Scientist: The target is a Sphingomonas antitoxin Xre/MbcA/ParS toxin-binding domain-containing protein, possibly just one domain of it.

Its sequence: MTDTIEDLYELGAMRASWHALAVRWAITPREMAAILPDGGIRNMTPPATTERRMRRMLALDHRLPFYDDADARAWLRTPIPQLGDLAPIDLLERGDAHVRELLRFAEWSFGR

The starting 81-residue minibinder: SEEEVKKELREKSYEAKREVLEKFQRGELSREEAKKEFEERMEEIKKKFEERGEFTPSLKEYFKNIVPQLKIILKARMRAQ

Predicted complex (target, then binder):
């Protein structure tokens, strides 16, 4: 059953982690609306596209080596030549292919 | 292990960026002086790993990738001040 109580708890924990990450990265309301285009604002079970975006942002955070949230905030908003002079946050706003590109770039740049 | 060496390199590189930024924020360095000092400190870090026999092709590629990103962050942090 796709909506078991365990599934709902896991989804809730994922969303809570994402909101904590959004605070750490100083995601503004405008940026949030662009990153999560169909909201997820009031829905306990967010649309699949919103959930995927949240999980990929959490995966990106895992790849980043920064010890200071201010560095993450700056990196996210700085145009990078290898990304066609787009900032990482611009890729997060554009769609699944661009988000996957960003994750590959982070893995290549900072991989463990 | 290679993972431990990469972790050490990452930590030292971040520390170098942090210390240079702090000097800039205290007014001890101009923007151009900070960029130069960061590059010098990164070269010193590279040399230490080379002297230890730990600058493998894998670590060289890792260094090549992370240094430009730290330069980008340093410049962005200096501009925001």
């Amino acid at each position: 059953m796709t909506d078991t109580i365990e599934d709902l708890y896991e989804l809730g924990a994922m969303r809570a982690s994402w909101h904590a990450l959004a605070v750490r990265w100083a995601i503004t309301p405008r940026e949030m609306a662009a990153i999560l285009p169909d909201g997820g604002i009031r829905n306990m079970t967010p649309p699949a596209t919103t959930e995927r975006r949240m999980r990929r942002m959490l995966a990106l955070d895992h790849r980043l080596p920064f010890y200071d949230d201010a560095d993450a905030r700056a990196w996210l908003r700085t145009p990078i030549p290898q990304l066609g002079d787009l900032a990482p946050i611009d890729l997060l706003e554009r769609g699944d292919a661009h988000v996957r590109e960003l994750l590959r770039f982070a893995e290549w740049s900072f991989g463990r | 292990s290679e993972e431990e060496v990469k972790k050490e390199l990452r930590e030292k590189s971040y520390e170098a960026k942090r210390e240079v930024l702090e000097k800039f924020q205290r007014g001890e360095l101009s923007r151009e002086e900070a960029k130069k000092e960061f590059e010098e400190r990164m070269e010193e870090i590279k040399k230490k790993f080379e002297e230890r026999g730990e600058f493998t092709p894998s670590l060289k590629e890792y260094f090549k990738n992370i240094v430009p990103q730290l330069k980008i962050i340093l410049k962005a942090r200096m501009r925001a001040q």

Where do they meet?

Colleague: The binder's first and third helices cover a site running from target Pro65 to Gln82 and Phe105 to Arg112, including acidic Asp68 and Asp71 and aromatic Trp75 and Phe110. Every structure and outcome here is computed, not measured.

Scientist: With the starting design as reference, is changing binder Asn65 to Met and Ile72 to Leu, both in helix 3, predicted to weaken binding?

Colleague: No, it is essentially unaffected, so the reference stays. Met65 trades a hydrogen bond to target Trp108's backbone and contact with Ser109 for contact with Gln82 and Phe105. Leu72 keeps target Thr78 but loses Ile80. Gains and losses may cancel.

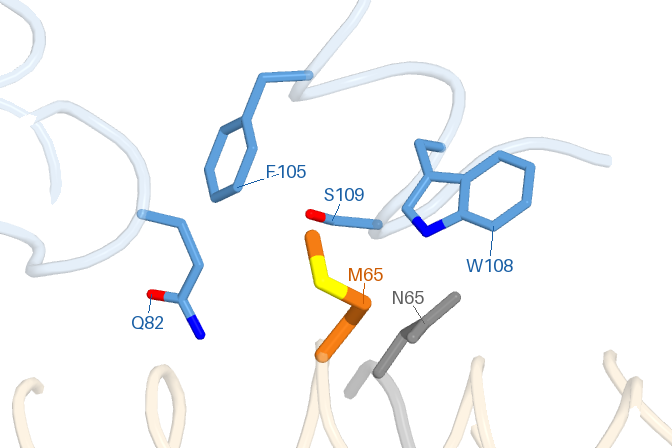
Asn65 to Met near target Gln82, Phe105, Trp108 and Ser109, with the old side chain gray, the new orange and the target blue. Only one of the repeated predictions is pictured each time, with dashes for its possible hydrogen bonds; the description keeps to bonds found in a majority of the models.

Scientist: Does Asn65 to Asp improve predicted binding?

Colleague: No, it regresses, with no reliable bound arrangement. Methionine was tolerated without the Trp108 hydrogen bond, so placing a charge against the target here may be the problem.

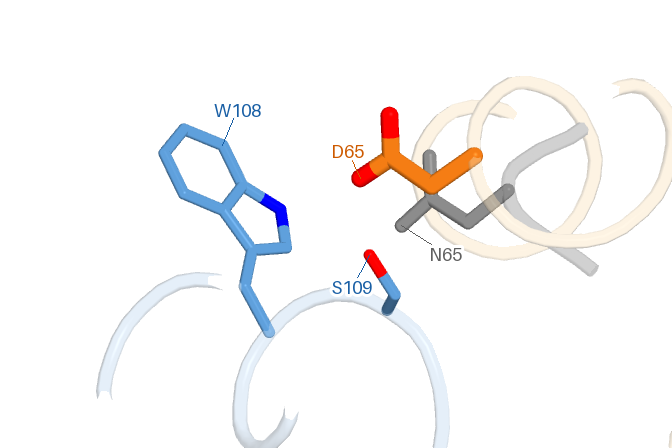
Asn65 to Asp beside target Trp108 and Ser109.

Scientist: Is Ile72 to Lys predicted to be better, worse or the same?

Colleague: Worse, and the docking becomes uncertain. Isoleucine rests against target Thr78 and Ile80, a patch that probably prefers hydrocarbon to a charged amine.

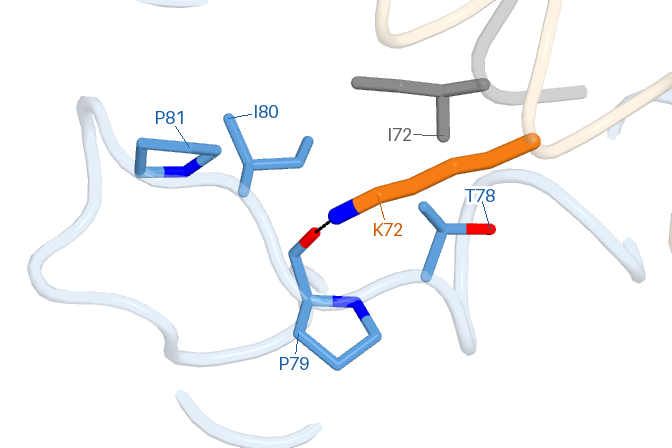
Ile72 to Lys near target Thr78, Ile80 and Pro81.

Scientist: Is Arg77 to Lys, in helix 3, expected to weaken the interaction?

Colleague: Yes, and no dependable complex emerges. Arginine forms salt bridges with target Asp68 and Asp71. Lysine keeps the charge, but its single amine may not span both.

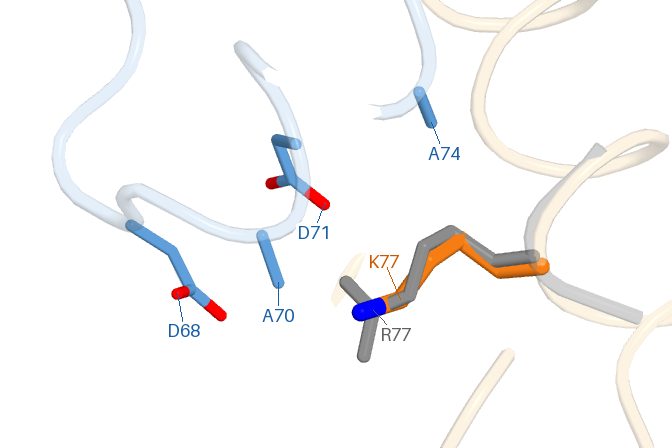
Arg77 to Lys near target Asp68, Ala70, Asp71 and Ala74.

Scientist: Is Ile66 to Leu, on the same helix, a predicted improvement?

Colleague: No, a regression, leaving the binder's placement unclear. Isoleucine lies against target Phe110. Leucine is similarly hydrophobic, so its different branching may be responsible.

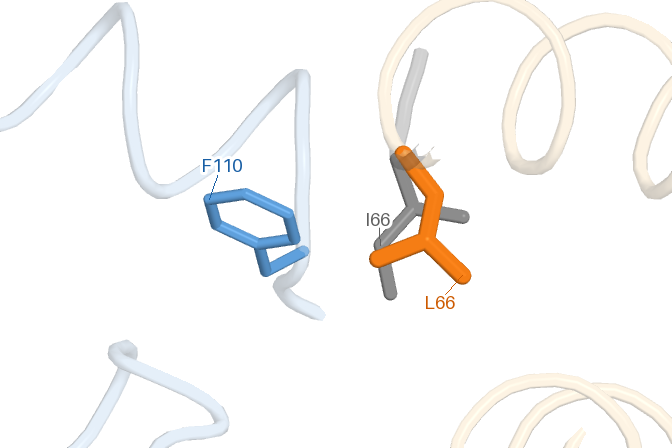
Ile66 to Leu beside target Phe110.

Scientist: How does Asn65 to Lys with Ile73 to Gln compare with the reference?

Colleague: It is predicted to be worse, without a settled position. Ile73 nestles against target Phe66, Asp71 and Trp75, where a polar amide may fit poorly, but the new charge at binder position 65 could also contribute.

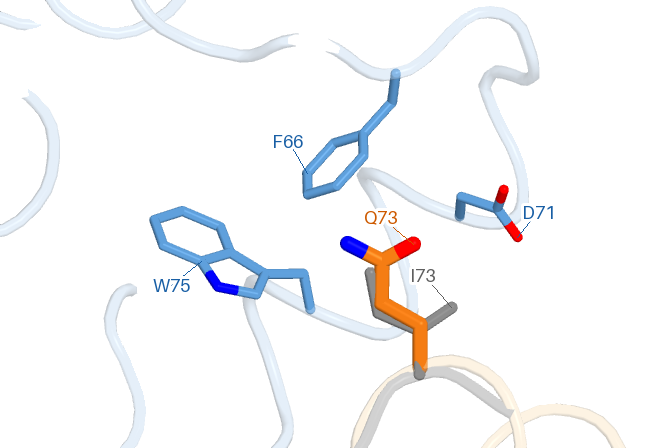
Ile73 to Gln, overlaid on the reference pose, with target Phe66, Asp71 and Trp75.

Scientist: In helix 1, do Arg10 to Lys and Lys17 to Pro weaken predicted binding?

Colleague: Yes, and the binding mode is unresolved. In the reference, Arg10 touches target Pro65 and Lys17 pairs with target Asp71. Proline removes that charge and may distort the helix, though the substitutions cannot be separated.

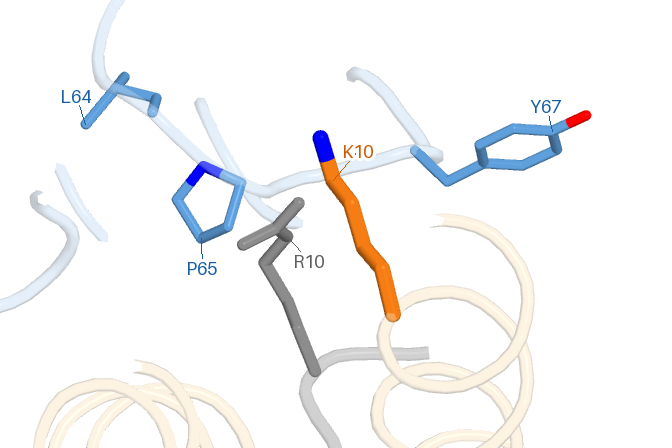
Arg10 to Lys near target Leu64, Pro65 and Tyr67.

Scientist: Does Lys12 to Ile, also in helix 1, improve predicted binding?

Colleague: Yes, and it becomes the reference. Neither side chain consistently reaches the target, so its own contacts don't explain the gain. Nearby, binder Tyr14 adds a hydrogen bond to target Tyr67's backbone and packing against Asp71.

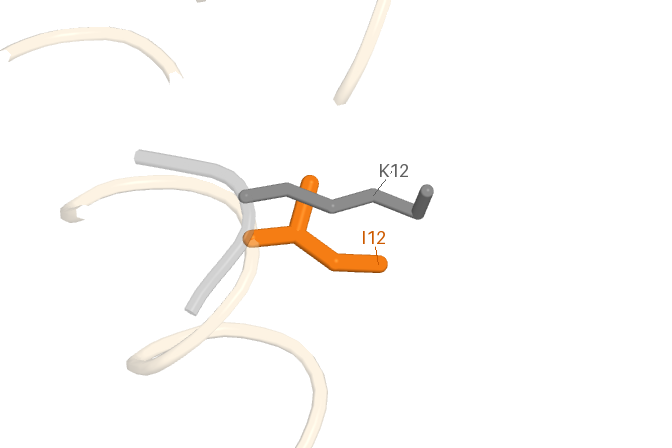
Lys12 to Ile, with no target residue close enough to draw.

Scientist: Is Lys17 to Tyr expected to be better, worse or the same?

Colleague: Far better, and it carries forward. The salt bridge to target Asp71 becomes a hydrogen bond plus packing, which may seat the helix more firmly. Binder Glu15 and Arg18 now engage target Tyr67, and binder Arg10 hydrogen-bonds to target Phe110's backbone.

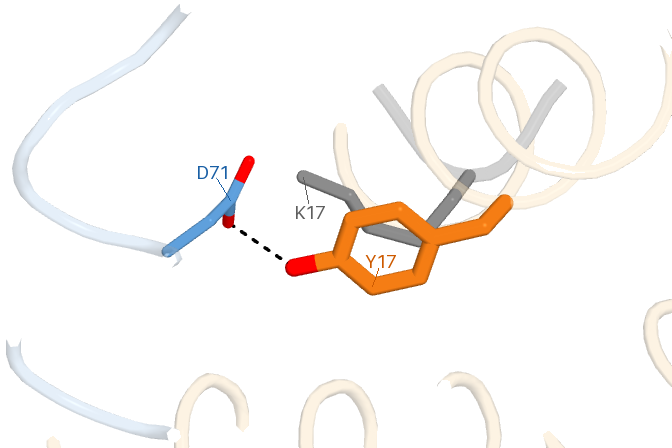
Lys17 to Tyr beside target Asp71.

Scientist: Does Tyr14 to Phe weaken the modelled interaction?

Colleague: Yes, greatly. The ring still meets target Pro65 and Phe66, but its hydrogen bonds and packing with Tyr67 and Asp71 disappear. Binder Glu15 and Arg18 also lose target Tyr67, suggesting the hydroxyl anchors this whole stretch.

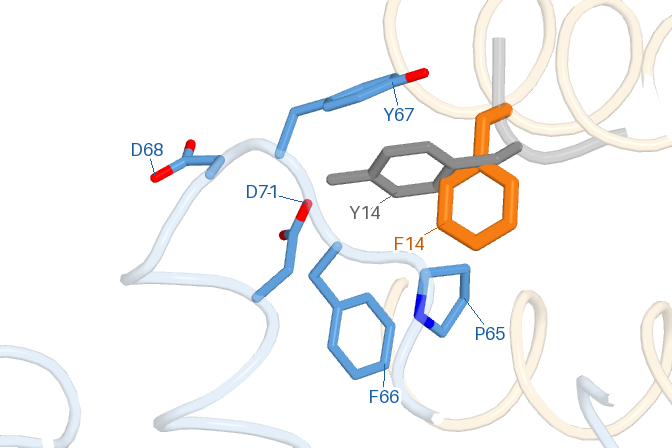
Tyr14 to Phe among target Pro65, Phe66, Tyr67, Asp68 and Asp71.

Scientist: Is Lys6 to Gln with Ile73 to Arg a predicted improvement?

Colleague: No, a large regression, with no trustworthy docking. Lys6, in helix 1, has no lasting target contact in this reference. Crowding a charge against target Phe66 and Trp75 seems the likelier cause, though unproven.

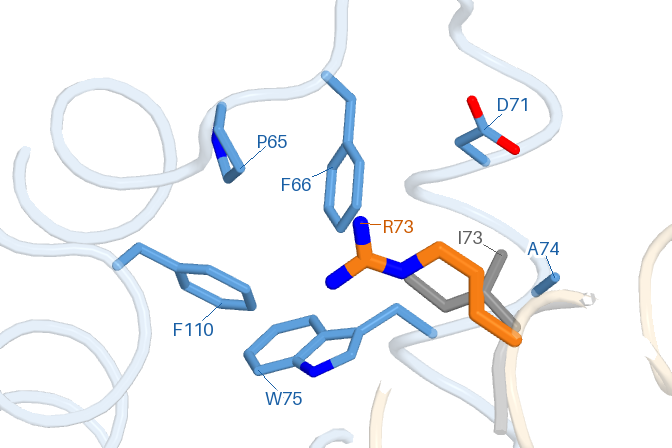
Ile73 to Arg near target Phe66, Asp71, Trp75 and Phe110.

Scientist: Where does Tyr17 to Leu stand against the reference?

Colleague: Predicted binding is far worse. Leucine loses both the hydrogen bond and the packing with target Asp71, so hydrophobicity alone seems insufficient.

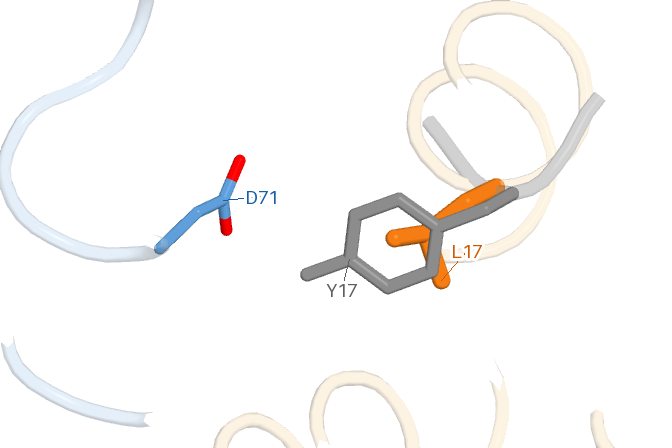
Tyr17 to Leu near target Asp71.

Scientist: Is Arg77 to Ala predicted to weaken binding?

Colleague: Yes, severely, and the complex becomes ill-defined. Alanine cannot form salt bridges with target Asp68 and Asp71, and offers little to lay against Ala70 and Ala74.

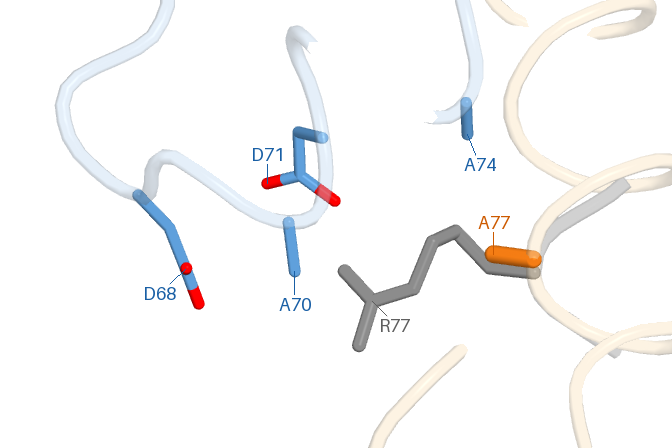
Arg77 to Ala near target Asp68, Ala70, Asp71 and Ala74.

Scientist: Do Arg31 to Lys in helix 2 and Tyr62 to Phe in helix 3 improve predicted binding?

Colleague: Yes, and both join the reference. Position 31 makes no regular target contact. Phe62 gives up a hydrogen bond to target Phe110's backbone but touches both Phe110 and Gly111, and binder Lys6 reaches Gly111 too. Closer packing may help, though neither substitution is tested alone.

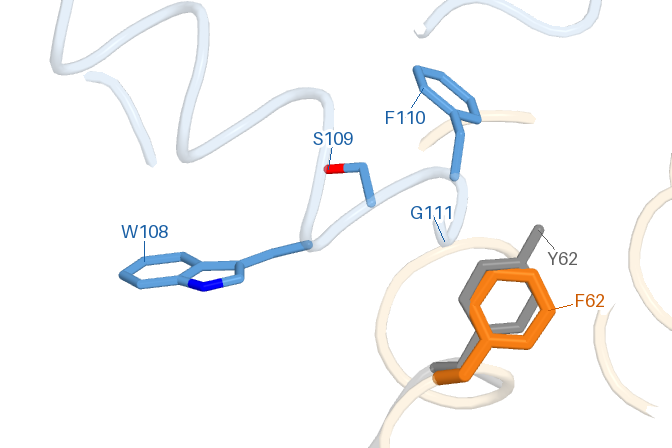
Tyr62 to Phe near target Trp108, Ser109, Phe110 and Gly111.

Scientist: Is Arg18 to Phe with Gln69 to Phe better, worse or the same?

Colleague: Far worse in the prediction, with no clear placement. Arg18, in helix 1, pairs with target Asp68 and Asp71, while Gln69, in helix 3, hydrogen-bonds to target Trp75. Phenylalanine can do neither, and either loss could matter.

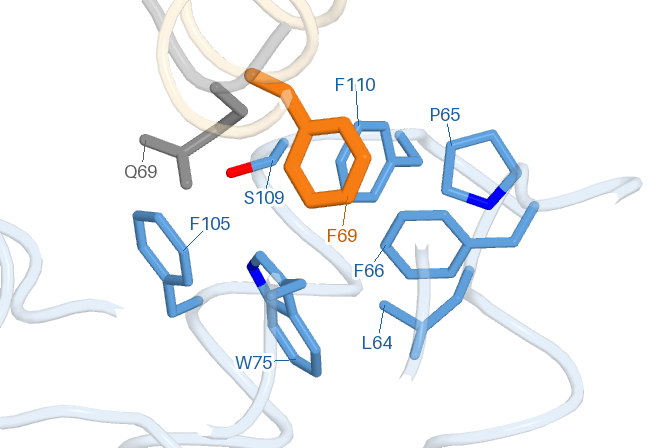
Gln69 to Phe near target Phe66, Trp75, Phe105 and Phe110.

Scientist: Are Ile72 to Tyr and Ile73 to Tyr together expected to weaken binding?

Colleague: Yes, sharply, and the docking is unreliable. The isoleucines fit against target Thr78 and Ile80, and Phe66 and Trp75, respectively. One or both rings may be too bulky.

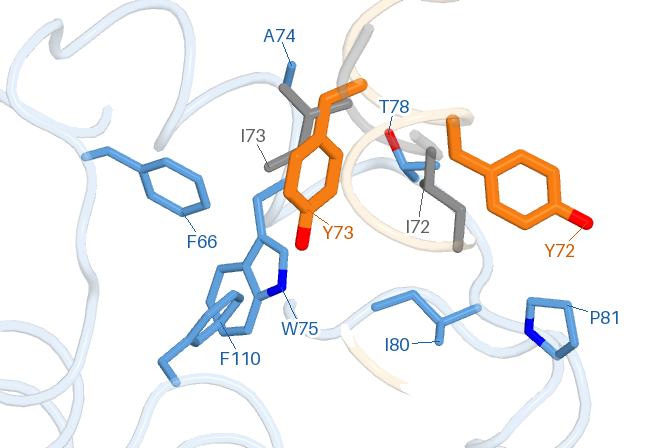
Ile72 to Tyr and Ile73 to Tyr near target Phe66, Trp75, Thr78 and Ile80.

Scientist: Is Ala76 to Thr with Arg77 to Lys a predicted improvement?

Colleague: No, a large regression. Thr76 hydrogen-bonds to target Thr78, which alanine only grazes, but Lys77 keeps Asp71 while losing Asp68, and binder Asn65 loses its hydrogen bond to target Trp108. Lysine's earlier result alone makes it a suspect.

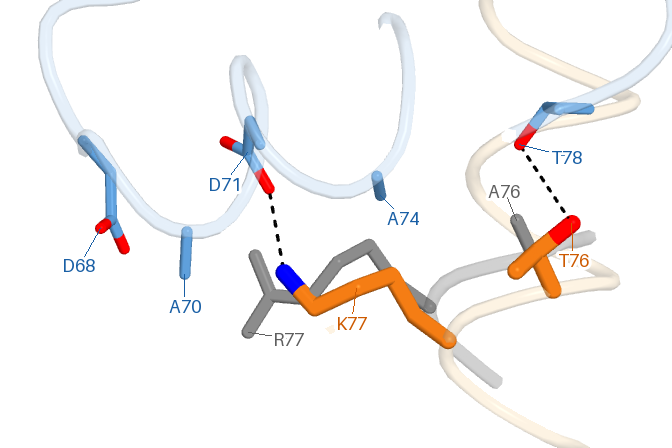
Ala76 to Thr and Arg77 to Lys near target Asp68, Asp71, Ala74 and Thr78.

Scientist: How does Tyr17 to Lys compare in predicted binding?

Colleague: Far worse. The salt bridge to target Asp71 returns, but tyrosine's packing goes, and binder Arg18 loses target Asp68. Charge apparently cannot replace the ring and hydroxyl together.

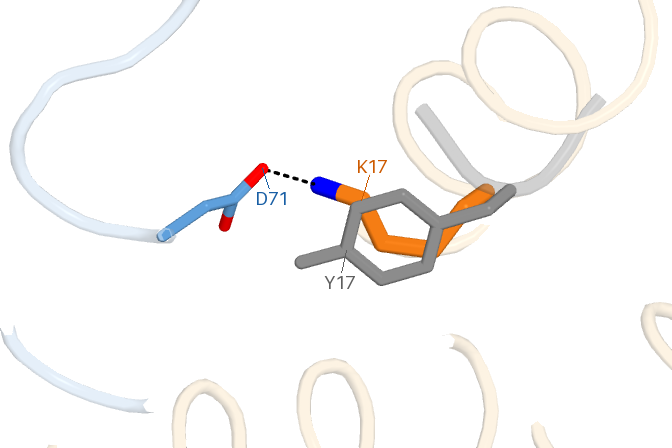
Tyr17 to Lys beside target Asp71.

Scientist: Do Phe62 to Tyr and Ile66 to Trp weaken the modelled interaction?

Colleague: Yes, greatly. Tyr62 shifts from target Phe110 and Gly111 to Ser109. Trp66 reaches target Pro65 and Phe66 but loses the backbone hydrogen bond to Ser109. The added bulk may displace that end of the target, though the blame cannot be divided.

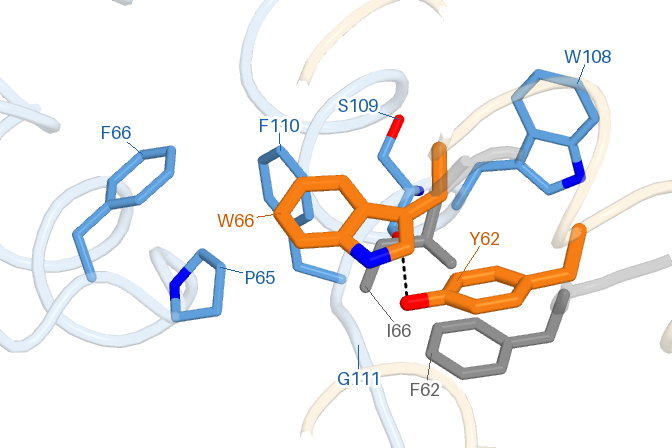
Phe62 to Tyr and Ile66 to Trp near target Pro65, Phe66, Ser109, Phe110 and Gly111.

Scientist: Which design is best overall?

Colleague: The one carrying Lys12 to Ile, Lys17 to Tyr, Arg31 to Lys and Tyr62 to Phe. It is predicted to bind far better than the start, with a confidently modelled interface.

Its sequence: SEEEVKKELREISYEAYREVLEKFQRGELSKEEAKKEFEERMEEIKKKFEERGEFTPSLKEFFKNIVPQLKIILKARMRAQ

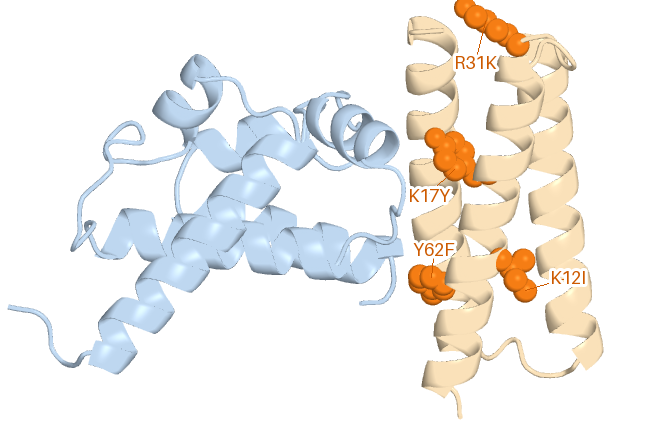
The final complex, with the target pale blue, the binder pale orange and the changed side chains as orange spheres.

Scientist: What does this target want from a binder?

Colleague: Around target Asp68 and Asp71, the predictions favor tyrosines at binder positions 14 and 17, which both pack and hydrogen-bond, and arginine at 77, which spans both acids. Arg18 shares that network, though it is never changed alone.

Along the target's hydrophobic surface, they favor isoleucines at binder positions 66, 72 and 73, with leucine apparently tolerable at 72. Position 65 seems to suit a neutral side chain. Phe62 and the hydrogen-bonding Gln69 are supported only by paired substitutions.

The predictions argue against removing either helix 1 tyrosine's hydroxyl, replacing Arg77 even with lysine, or putting charges or bulky rings in place of those isoleucines.